The target is a bacterial polymerase nucleotidyl transferase domain-containing protein.

Target sequence: MSVDHDTEAAVRRFLALITGRYDIAGAVIYGSRARGTHRPDSDVDVAVLLRGEHKRTLPTTLAMADVAYDVFFDTGIDISPLPVWIDEWEHPETSSNPDLLRNINREGVWLEYGD

Starting binder, the first template: QSIKEIIKAILASIGAGGYSEEELRRAVHTILDLLLIEAEEVEELEEEAEDEEELEELEEIEEELLSLYKLARRAAKSSFRRIKEAERRQ

Folding the sequences together gives this model.
């Protein structure tokens, strides 16, 4: 585990708040927090893996951000959500940013049930 | 007044200070709601777009919305820190 307890708890709270709205296949913490290069006040980058047909990325990001701000005001932990649909996750070459998806898969910290 | 101008006005007000935590929370949710409305409209227009020039214009609007979202994140974080600092001085 390369992610501290408070950060993991905040991300799990965020996921719990959105799970009724999205069919979540998984979540991956990435970026500076996954690499261990973060500052204490750095954003927490979270890829939220979604099942189902690929929807509109920017509107989905903004809807998730609305929930993430509630978590920020409650915990001080600033989550930056990135929706990623399973079809582009499994076929990164179809994404507008294939290298990002490959890096998340290689370097990210996966959140598991019960962890 | 366009949705983008309204968002910019709210951001300027947040930057000026004087917000309570509750007022800041409401302001941020308002900005995000307005951004979402605009983003959904742009996405619908992209689905209907028939040529590359129209798509390019719509993509520029999306870039502006993303930029405003990033500004809102920075403004909220900065304002929240100021509010918490002021509370410690009491």
């Amino acid at each position: 585990m390369s992610v501290d307890h408070d950060t993991e708890a905040a991300v799990r709270r965020f996921l719990a708040l959105i799970t009724g709205r999205y069919d979540i296949a998984g979540a991956v913490i990435y970026g500076s927090r996954a690499r261990g290069t973060h500052r204490p006040d750095s954003d927490v980058d979270v890829a939220v893996l979604l099942r189902g047909e690929h929807k509109r990325t920017l509107p989905t990001t903004l809807a998730m951000a609305d929930v993430a701000y509630d978590v920020f005001f409650d915990t001080g932990i600033d989550i930056s959500p990135l929706p990623v649909w399973i079809d582009e996750w499994e076929h990164p070459e179809t994404s507008s940013n294939p290298d990002l998806l490959r890096n998340i898969n290689r370097e990210g910290v996966w959140l598991e049930y019960g962890d | 007044q366009s949705i983008k101008e309204i968002i910019k006005a709210i951001l300027a007000s947040i930057g000026a200070g004087g917000y309570s935590e509750e007022e800041l929370r409401r302001a941020v949710h308002t900005i995000l709601d307005l951004l979402l409305i605009e983003a959904e409209e742009v996405e619908e227009l992209e689905e209907e777009a028939e040529d590359e020039e129209e798509l390019e214009e719509l993509e520029e609007i999306e870039e502006e919305l993303l930029s405003l979202y990033k500004l809102a994140r920075r403004a909220a974080k900065s304002s929240f820190r100021r509010i918490k600092e002021a509370e410690r001085r009491q």

The structures below are computed models, and every change in binding is likewise a prediction, not a measurement.

### Mutant 1: Leu32Thr and Leu35His

Both mutations fall on the binder's second helix. In the template, Leu32 packs against target Ala65, Asp66 and Tyr69, while Leu35 rests on target Leu62. The binder bearing Leu32Thr and Leu35His is predicted to stick to the target far worse than the template, which stays in use. Thr32 now meets only Asp66, though His35 still reaches Leu62. The likely reason is a loss of greasy contact, but the pair doesn't show which mutation matters more.

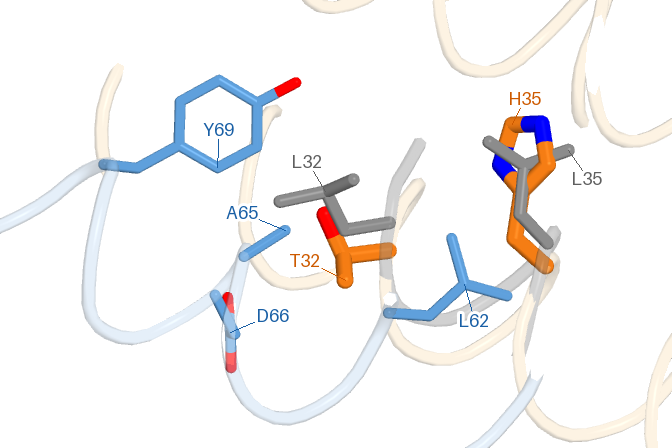
Leu32Thr and Leu35His beside target Leu62, Ala65, Asp66 and Tyr69, with the old side chains in gray, the new ones in orange and the target's residues in blue. In every panel, a dashed line is a polar contact in that particular model; the text counts only contacts that most of the models share.

### Mutant 2: Leu65Phe and Phe80Met

These positions lie on the binder's third helix. Leu65 touches target Leu58, and Phe80 packs against target Phe72 and Phe73. For this binder, Leu65Phe with Phe80Met is predicted to hinder binding severely, so the template stands. Both new side chains keep their predecessors' contacts. Perhaps flexible Met80 is a poorer partner for two aromatic rings than Phe80, but Phe65 may share the blame.

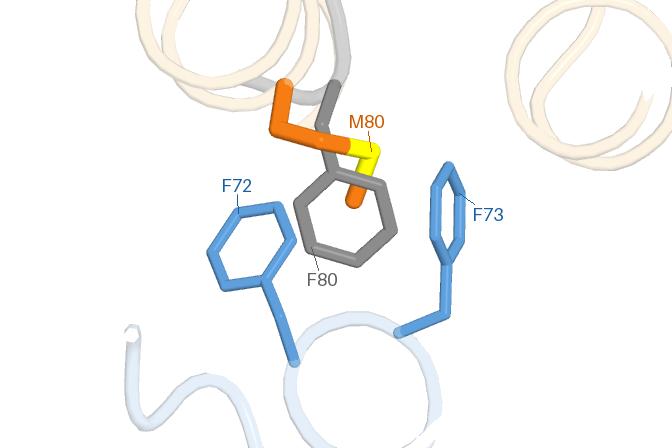
Phe80Met beside target Phe72 and Phe73.

### Mutant 3: Lys77Tyr and Phe80Met

Lys77, on helix 3, forms salt bridges with target Asp43 and Asp78, and its side chain hydrogen-bonds to the backbone of Asp41. Phe80 again covers Phe72 and Phe73. The Lys77Tyr and Phe80Met variant binds the target worse, probably, and is set aside. Tyr77 touches Asp41, Phe72 and Asp78 but carries no positive charge to answer the acids. That loss may contribute, alongside the change at position 80.

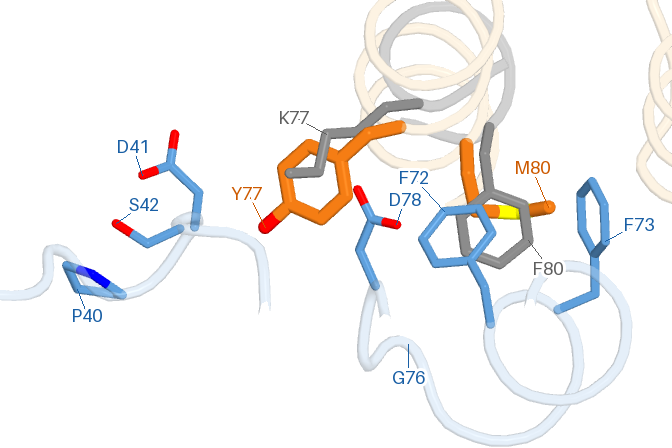
Lys77Tyr and Phe80Met near target Asp41, Phe72, Phe73 and Asp78.

### Mutant 4: Arg73Trp and Lys77Arg

Arg73, one helical turn before Lys77, bridges target Asp43 and Asp78 and also contacts Tyr69 and Ser80. After Arg73Trp and Lys77Arg, the binder is predicted to hold on to the target far more loosely than the template does, and the template remains. Trp73 packs on Tyr69, Asp78, Ile79 and Ser80 and hydrogen-bonds to Asp78, but it can't form a salt bridge. Arg77 keeps both of Lys77's salt bridges, so the lost charge at position 73 is the likelier cause.

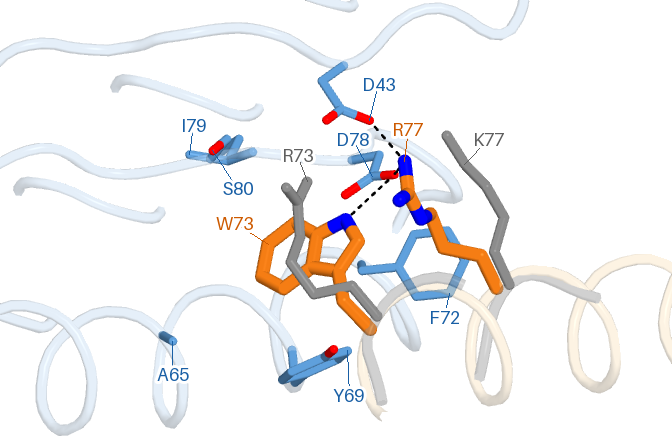
Arg73Trp and Lys77Arg near target Asp43, Tyr69, Asp78, Ile79 and Ser80.

### Mutant 5: Leu32Met and Leu66Phe

Leu32 has the contacts described for the first mutant, while Leu66, on helix 3, has no steady contact with the target. Predicted binding, given Leu32Met and Leu66Phe, stays about level, and the template is kept. Met32 packs on target Leu62, Asp66 and Tyr69, and Phe66 reaches Leu58. Met is, like Leu, a sizeable nonpolar side chain, which may be why the swap costs little.

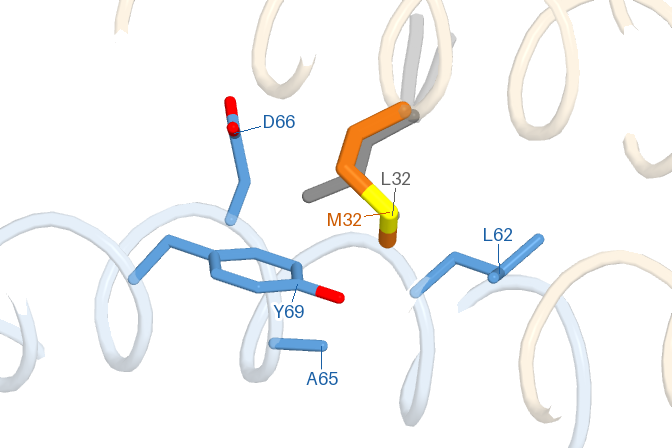
Leu32Met beside target Leu62, Ala65, Asp66 and Tyr69.

### Mutant 6: His29Tyr and Glu62Met

His29, on helix 2, hydrogen-bonds to target Asp66 and Asp70. Glu62, on helix 3, packs on Leu58. The binder bearing His29Tyr and Glu62Met is predicted to stick to the target about as well as the template, which isn't replaced. Tyr29 still hydrogen-bonds to Asp70 and adds contact with target Tyr69, while Met62 shifts to Pro59. Tyr, like His, combines an aromatic ring with a polar group, which may explain why it is tolerated.

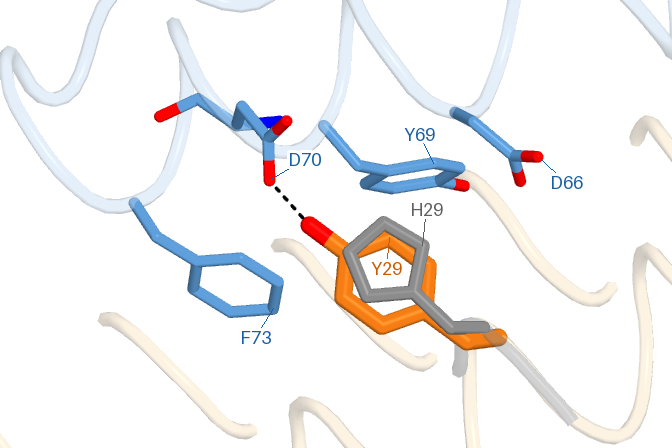
His29Tyr beside target Asp66, Tyr69, Asp70 and Phe73.

### Mutant 7: Ala39Val and Ala72Gln

Ala39, on helix 2, packs on target Leu58 and Pro59. Ala72, on helix 3, just grazes target Tyr69. For this binder, Ala39Val with Ala72Gln is predicted to be roughly binding-neutral, and the template carries on. Val39 adds contact with Leu62, and Gln72 hydrogen-bonds to Tyr69. Elsewhere, Leu65 loses Leu58 and the backbone at Arg73 loses its hydrogen bond to Tyr69, so gains and losses may offset.

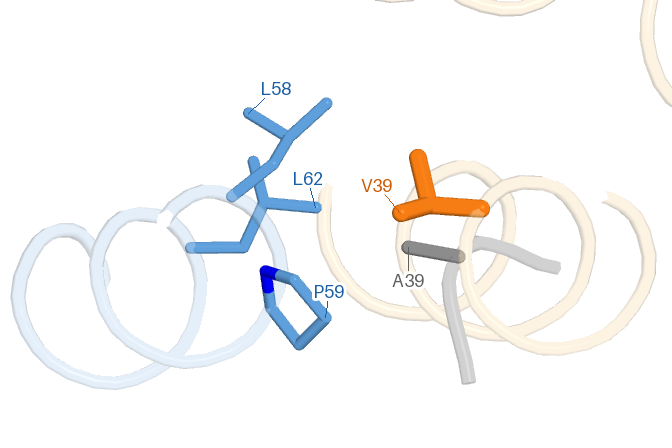
Ala39Val beside target Leu58, Pro59 and Leu62.

### Mutant 8: Leu35Ala and Phe80Met

Leu35 rests on target Leu62, and Phe80 on Phe72 and Phe73. The Leu35Ala and Phe80Met variant binds the target worse, probably, so the template is retained. Ala35 is too short to do more than brush Leu62, whereas Met80 keeps both Phe contacts. The smaller greasy surface at position 35 is a plausible cause, but the change at position 80 can't be excluded.

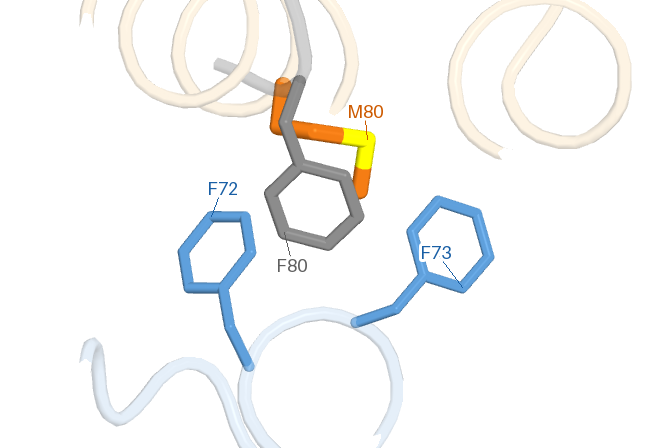
Phe80Met beside target Phe72 and Phe73.

### Mutant 9: Glu40Asp and Tyr69Phe

Glu40, on helix 2, touches target Pro59. The binder's own Tyr69, on helix 3, packs on target Leu62 and Ala65. After Glu40Asp and Tyr69Phe, the binder is predicted to hold on to the target more loosely than the template does, and the template stays. The shorter Asp40 scarcely reaches Pro59, while Phe69 keeps both of its neighbors. These contacts don't clearly account for the drop.

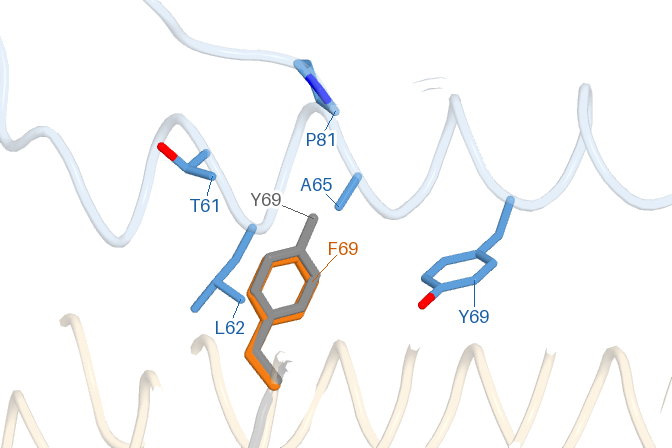
Tyr69Phe near target Thr61, Leu62 and Ala65.

### Mutant 10: Glu46Met and Arg81Phe

Glu46, near the end of helix 2, has no steady contact with the target. Arg81, on helix 3, forms a salt bridge with target Asp41. Predicted binding, given Glu46Met and Arg81Phe, rises, and this mutant becomes the new template. Met46 packs on target Arg56, while Phe81 gives up the salt bridge and only skims Phe72 and Gly76. The new contact at position 46 may help, but the two mutations aren't separated.

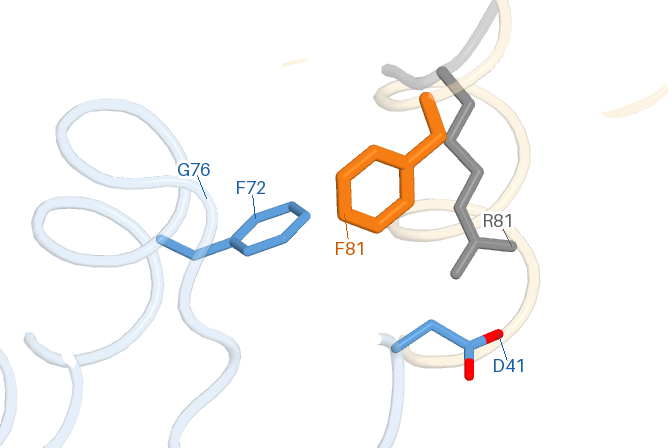
Arg81Phe near target Asp41, Phe72 and Gly76.

### Mutant 11: Ala39Tyr and Glu62Asp

In the new template, Ala39 still packs on target Leu58 and Pro59, while Glu62 contacts Leu58 and forms a salt bridge with Arg56. The binder bearing Ala39Tyr and Glu62Asp is predicted to stick to the target far worse than the template, which is unchanged. Tyr39 touches Leu58 and Leu62 but loses Pro59, and Asp62 makes no steady contact. Tyr may be too bulky for a place that suits Ala, though the lost salt bridge could also matter.

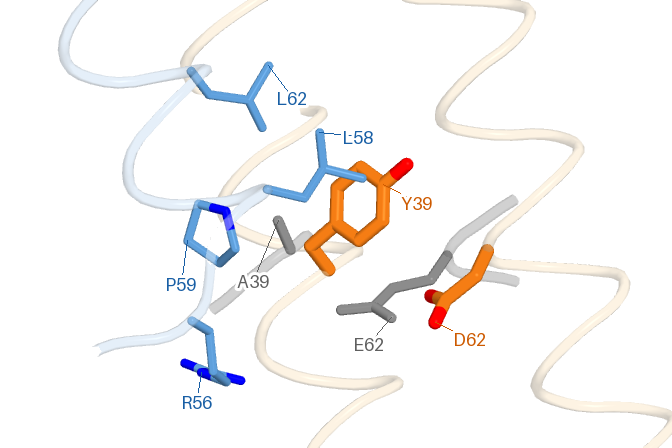
Ala39Tyr and Glu62Asp near target Arg56, Leu58, Pro59 and Leu62.

### Mutant 12: Tyr69Ser and Arg73Tyr

The binder's Tyr69 packs on target Thr61, Leu62 and Ala65. Arg73 bridges Asp43 and Asp78, and its side chain hydrogen-bonds to the backbone of Ile79. For this binder, Tyr69Ser with Arg73Tyr is predicted to hinder binding greatly, and the template holds its place. Ser69 barely meets the target, and Tyr73 hydrogen-bonds to Asp78 without a salt bridge. Lost bulk at one position and lost charge at the other are both likely contributors.

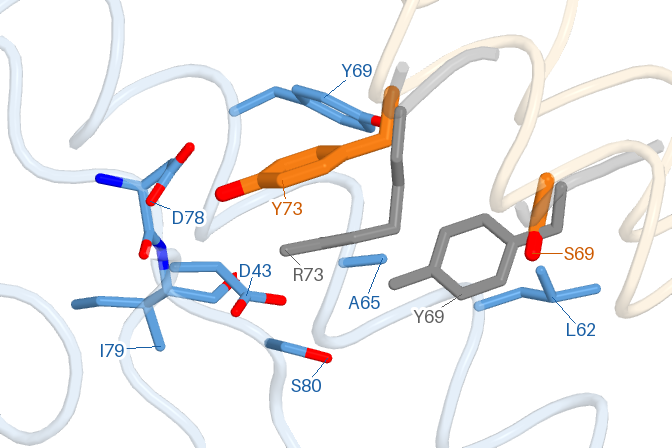
Tyr69Ser and Arg73Tyr near target Asp43, Leu62, Ala65, Tyr69 and Asp78.

### Mutant 13: Glu43Asp and Lys77Arg

Glu43, on helix 2, packs on target Arg56 and Pro59. Lys77 keeps its salt bridges to target Asp43 and Asp78 and its hydrogen bond to the backbone of Asp41. The Glu43Asp and Lys77Arg variant binds the target about equally, probably, and isn't carried forward. The binder's Asp43 forms a salt bridge with Arg56, and Arg77 retains the one to Asp78. Each mutation preserves its residue's charge, which probably explains the small effect.

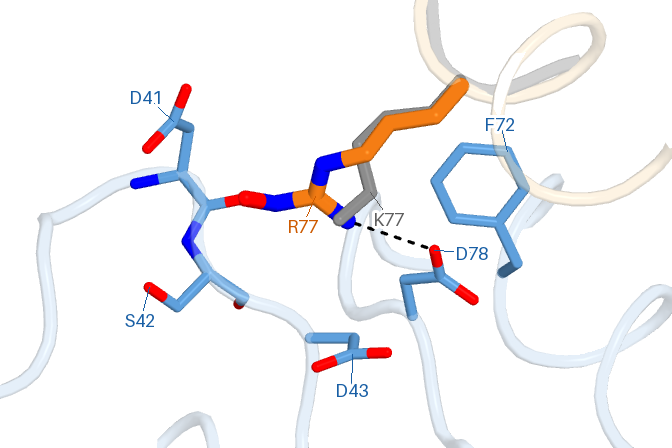
Lys77Arg near target Asp41, Asp43, Phe72 and Asp78.

### Mutant 14: Arg25Lys and Phe80Lys

Arg25, on helix 2, packs on target Phe73 and forms a salt bridge with Asp74. Phe80 covers Phe72, Phe73 and Gly76. After Arg25Lys and Phe80Lys, the binder is predicted to hold on to the target more loosely than the template does, so the template persists. Lys25 forms a salt bridge with Asp70 instead, and the Lys80 side chain hydrogen-bonds to the backbone of Phe73. Since charge survives at position 25, the lost aromatic ring at position 80 is the likelier cause, though not a proven one.

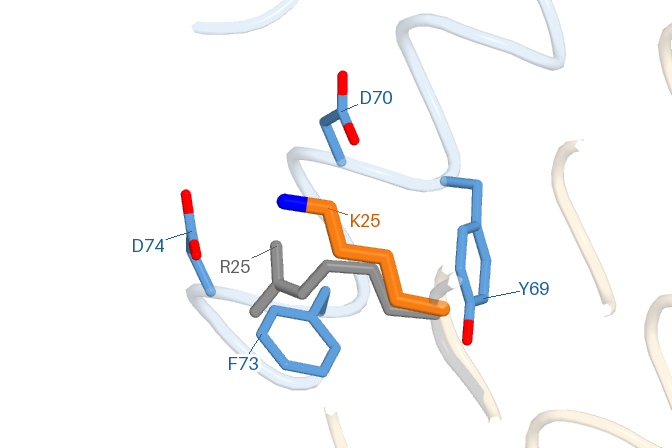
Arg25Lys near target Tyr69, Asp70, Phe73 and Asp74.

### Mutant 15: Leu32Asn and Glu62Asp

Leu32 packs on target Ala65, Asp66 and Tyr69. Glu62 touches Leu58 and forms a salt bridge with Arg56. Predicted binding, given Leu32Asn and Glu62Asp, rises, and this mutant takes over as the template. The Asn32 side chain hydrogen-bonds to the backbone of Leu62 and still packs on Tyr69, while Asp62 keeps the salt bridge. The new polar contact may repay the greasy contact lost at position 32, but the pair leaves the credit shared.

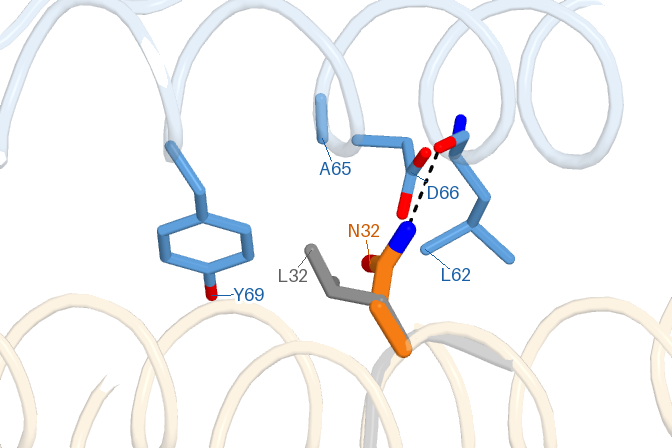
Leu32Asn beside target Leu62, Ala65, Asp66 and Tyr69.

### Mutant 16: Asn32Trp and Leu36Val

Asn32 now has the hydrogen bond to Leu62's backbone and the contact with Tyr69. Leu36, also on helix 2, packs on target Pro59 and Leu62. The binder bearing Asn32Trp and Leu36Val is predicted to stick to the target far worse than the template, which remains. Trp32 packs only on Asp66, and Val36 loses Pro59. A large ring that gives up Asn32's hydrogen bond is a likely problem, with the trimmed Val36 perhaps adding to it.

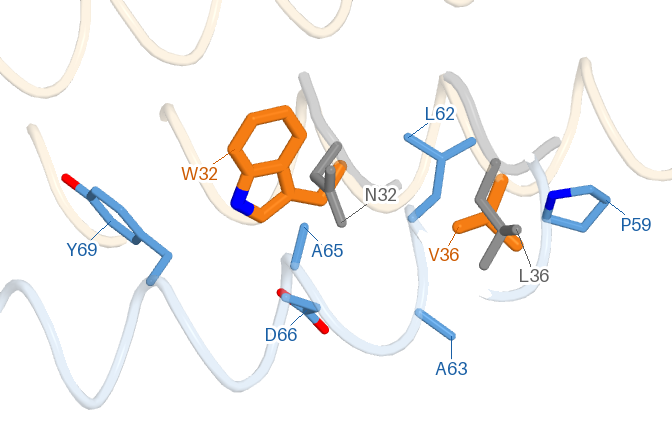
Asn32Trp and Leu36Val near target Pro59, Leu62, Asp66 and Tyr69.

### Mutant 17: Leu66Met and Lys77Arg

Leu66 now packs on target Leu58. Lys77 forms a salt bridge with Asp78, contacts Phe72 and hydrogen-bonds through its side chain to the backbone of Asp41. For this binder, Leu66Met with Lys77Arg is predicted to be more or less binding-neutral, and the template is kept. Met66 and Arg77 reproduce all these contacts, as might be expected when a greasy residue replaces a greasy one and a positive charge replaces another.

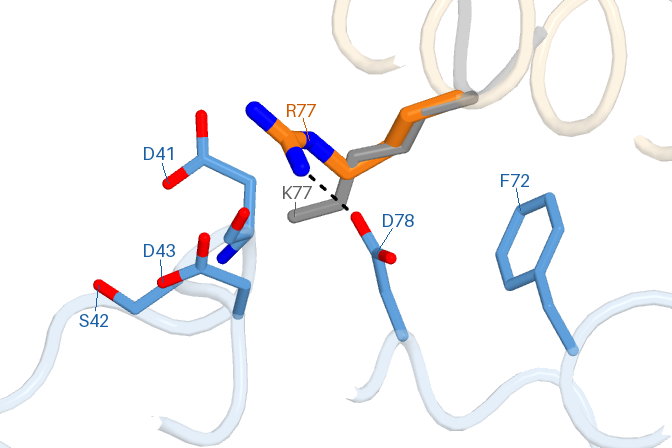
Lys77Arg near target Asp41, Asp43, Phe72 and Asp78.

### Mutant 18: Asn32Trp and Phe80Tyr

Asn32 and Phe80 keep their template roles, the first at Leu62 and Tyr69, the second at Phe72 and Phe73. The Asn32Trp and Phe80Tyr variant binds the target far worse, probably, and the template survives. Trp32 again meets only Asp66, while Tyr80 keeps both Phe contacts. The loss of Asn32's contacts is therefore the more likely cause, although Tyr80 isn't cleared.

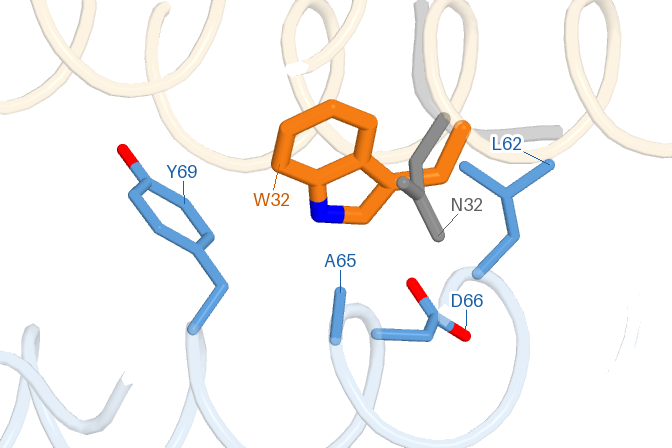
Asn32Trp beside target Leu62, Ala65, Asp66 and Tyr69.

### Mutant 19: Val28Leu and Asn32Gln

Val28, on helix 2, packs on target Tyr69, one turn before Asn32. After Val28Leu and Asn32Gln, the binder is predicted to hold on to the target far more loosely than the template does, and the template is not replaced. Leu28 adds contact with Phe73, and Gln32 keeps both the hydrogen bond to Leu62's backbone and the packing on Tyr69. The direct contacts don't explain so large a drop.

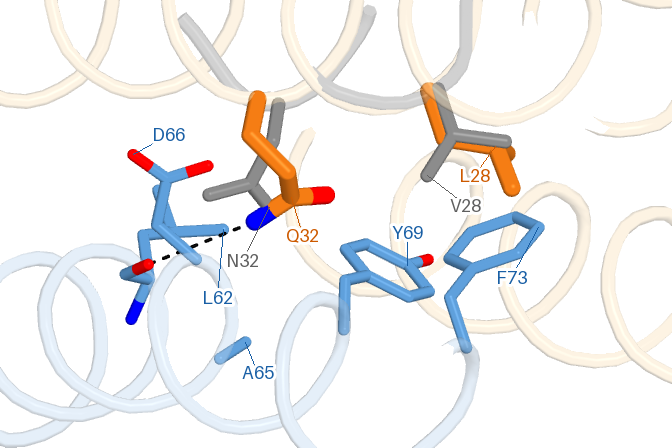
Val28Leu and Asn32Gln near target Leu62, Asp66, Tyr69 and Phe73.

### The best design

The best design is the mutant that adds Leu32Asn and Glu62Asp to Glu46Met and Arg81Phe. It is predicted to bind far better than the starting binder.

Final binder: QSIKEIIKAILASIGAGGYSEEELRRAVHTINDLLLIEAEEVEELMEEAEDEEELEELEEIDEELLSLYKLARRAAKSSFFRIKEAERRQ

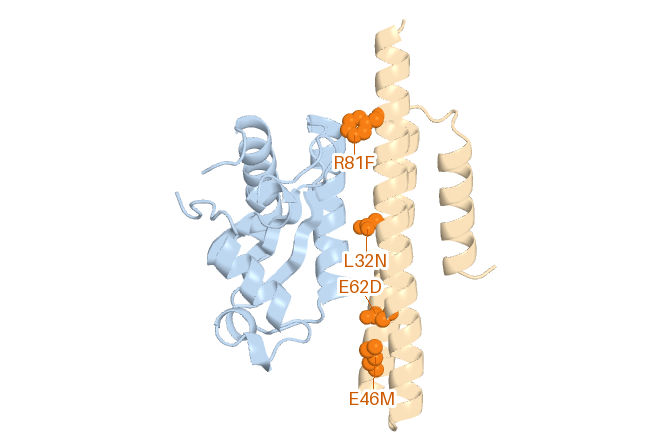
The whole final complex, with the target in pale blue, the binder in pale orange and the side chains that differ from the start as orange spheres.

### What this target wants from a binder

The predictions favor two binder helices that match greasy side chains to the target's greasy patches and charges to its charged residues. Opposite target Asp43 and Asp78, they favor positive charge: Arg at position 73, and Lys or Arg at 77. Aromatic replacements at either position appear only in weakened mutants. Against Phe72 and Phe73, Phe80 looks best kept, since every mutant that changes it is predicted to bind worse, though always with a second mutation present.

Around target Leu62, the predictions favor Leu at 35 and 36 and Tyr at 69, again with the doubt that paired mutations bring. Position 39 seems to want a small side chain: Val is tolerated, while Tyr appears in a much weaker mutant. Near target Arg56, an acid at 43 and 62 and Met at 46 fit the best design.

Position 32 is the most exacting. Asn belongs to the best design and Met passes in place of Leu, but Trp fails in two different pairs, and even the close relative Gln appears in a poor one. What to avoid, then, is bulk at 32 and 39, lost charge at 73 and 77, and a lost aromatic ring at 80.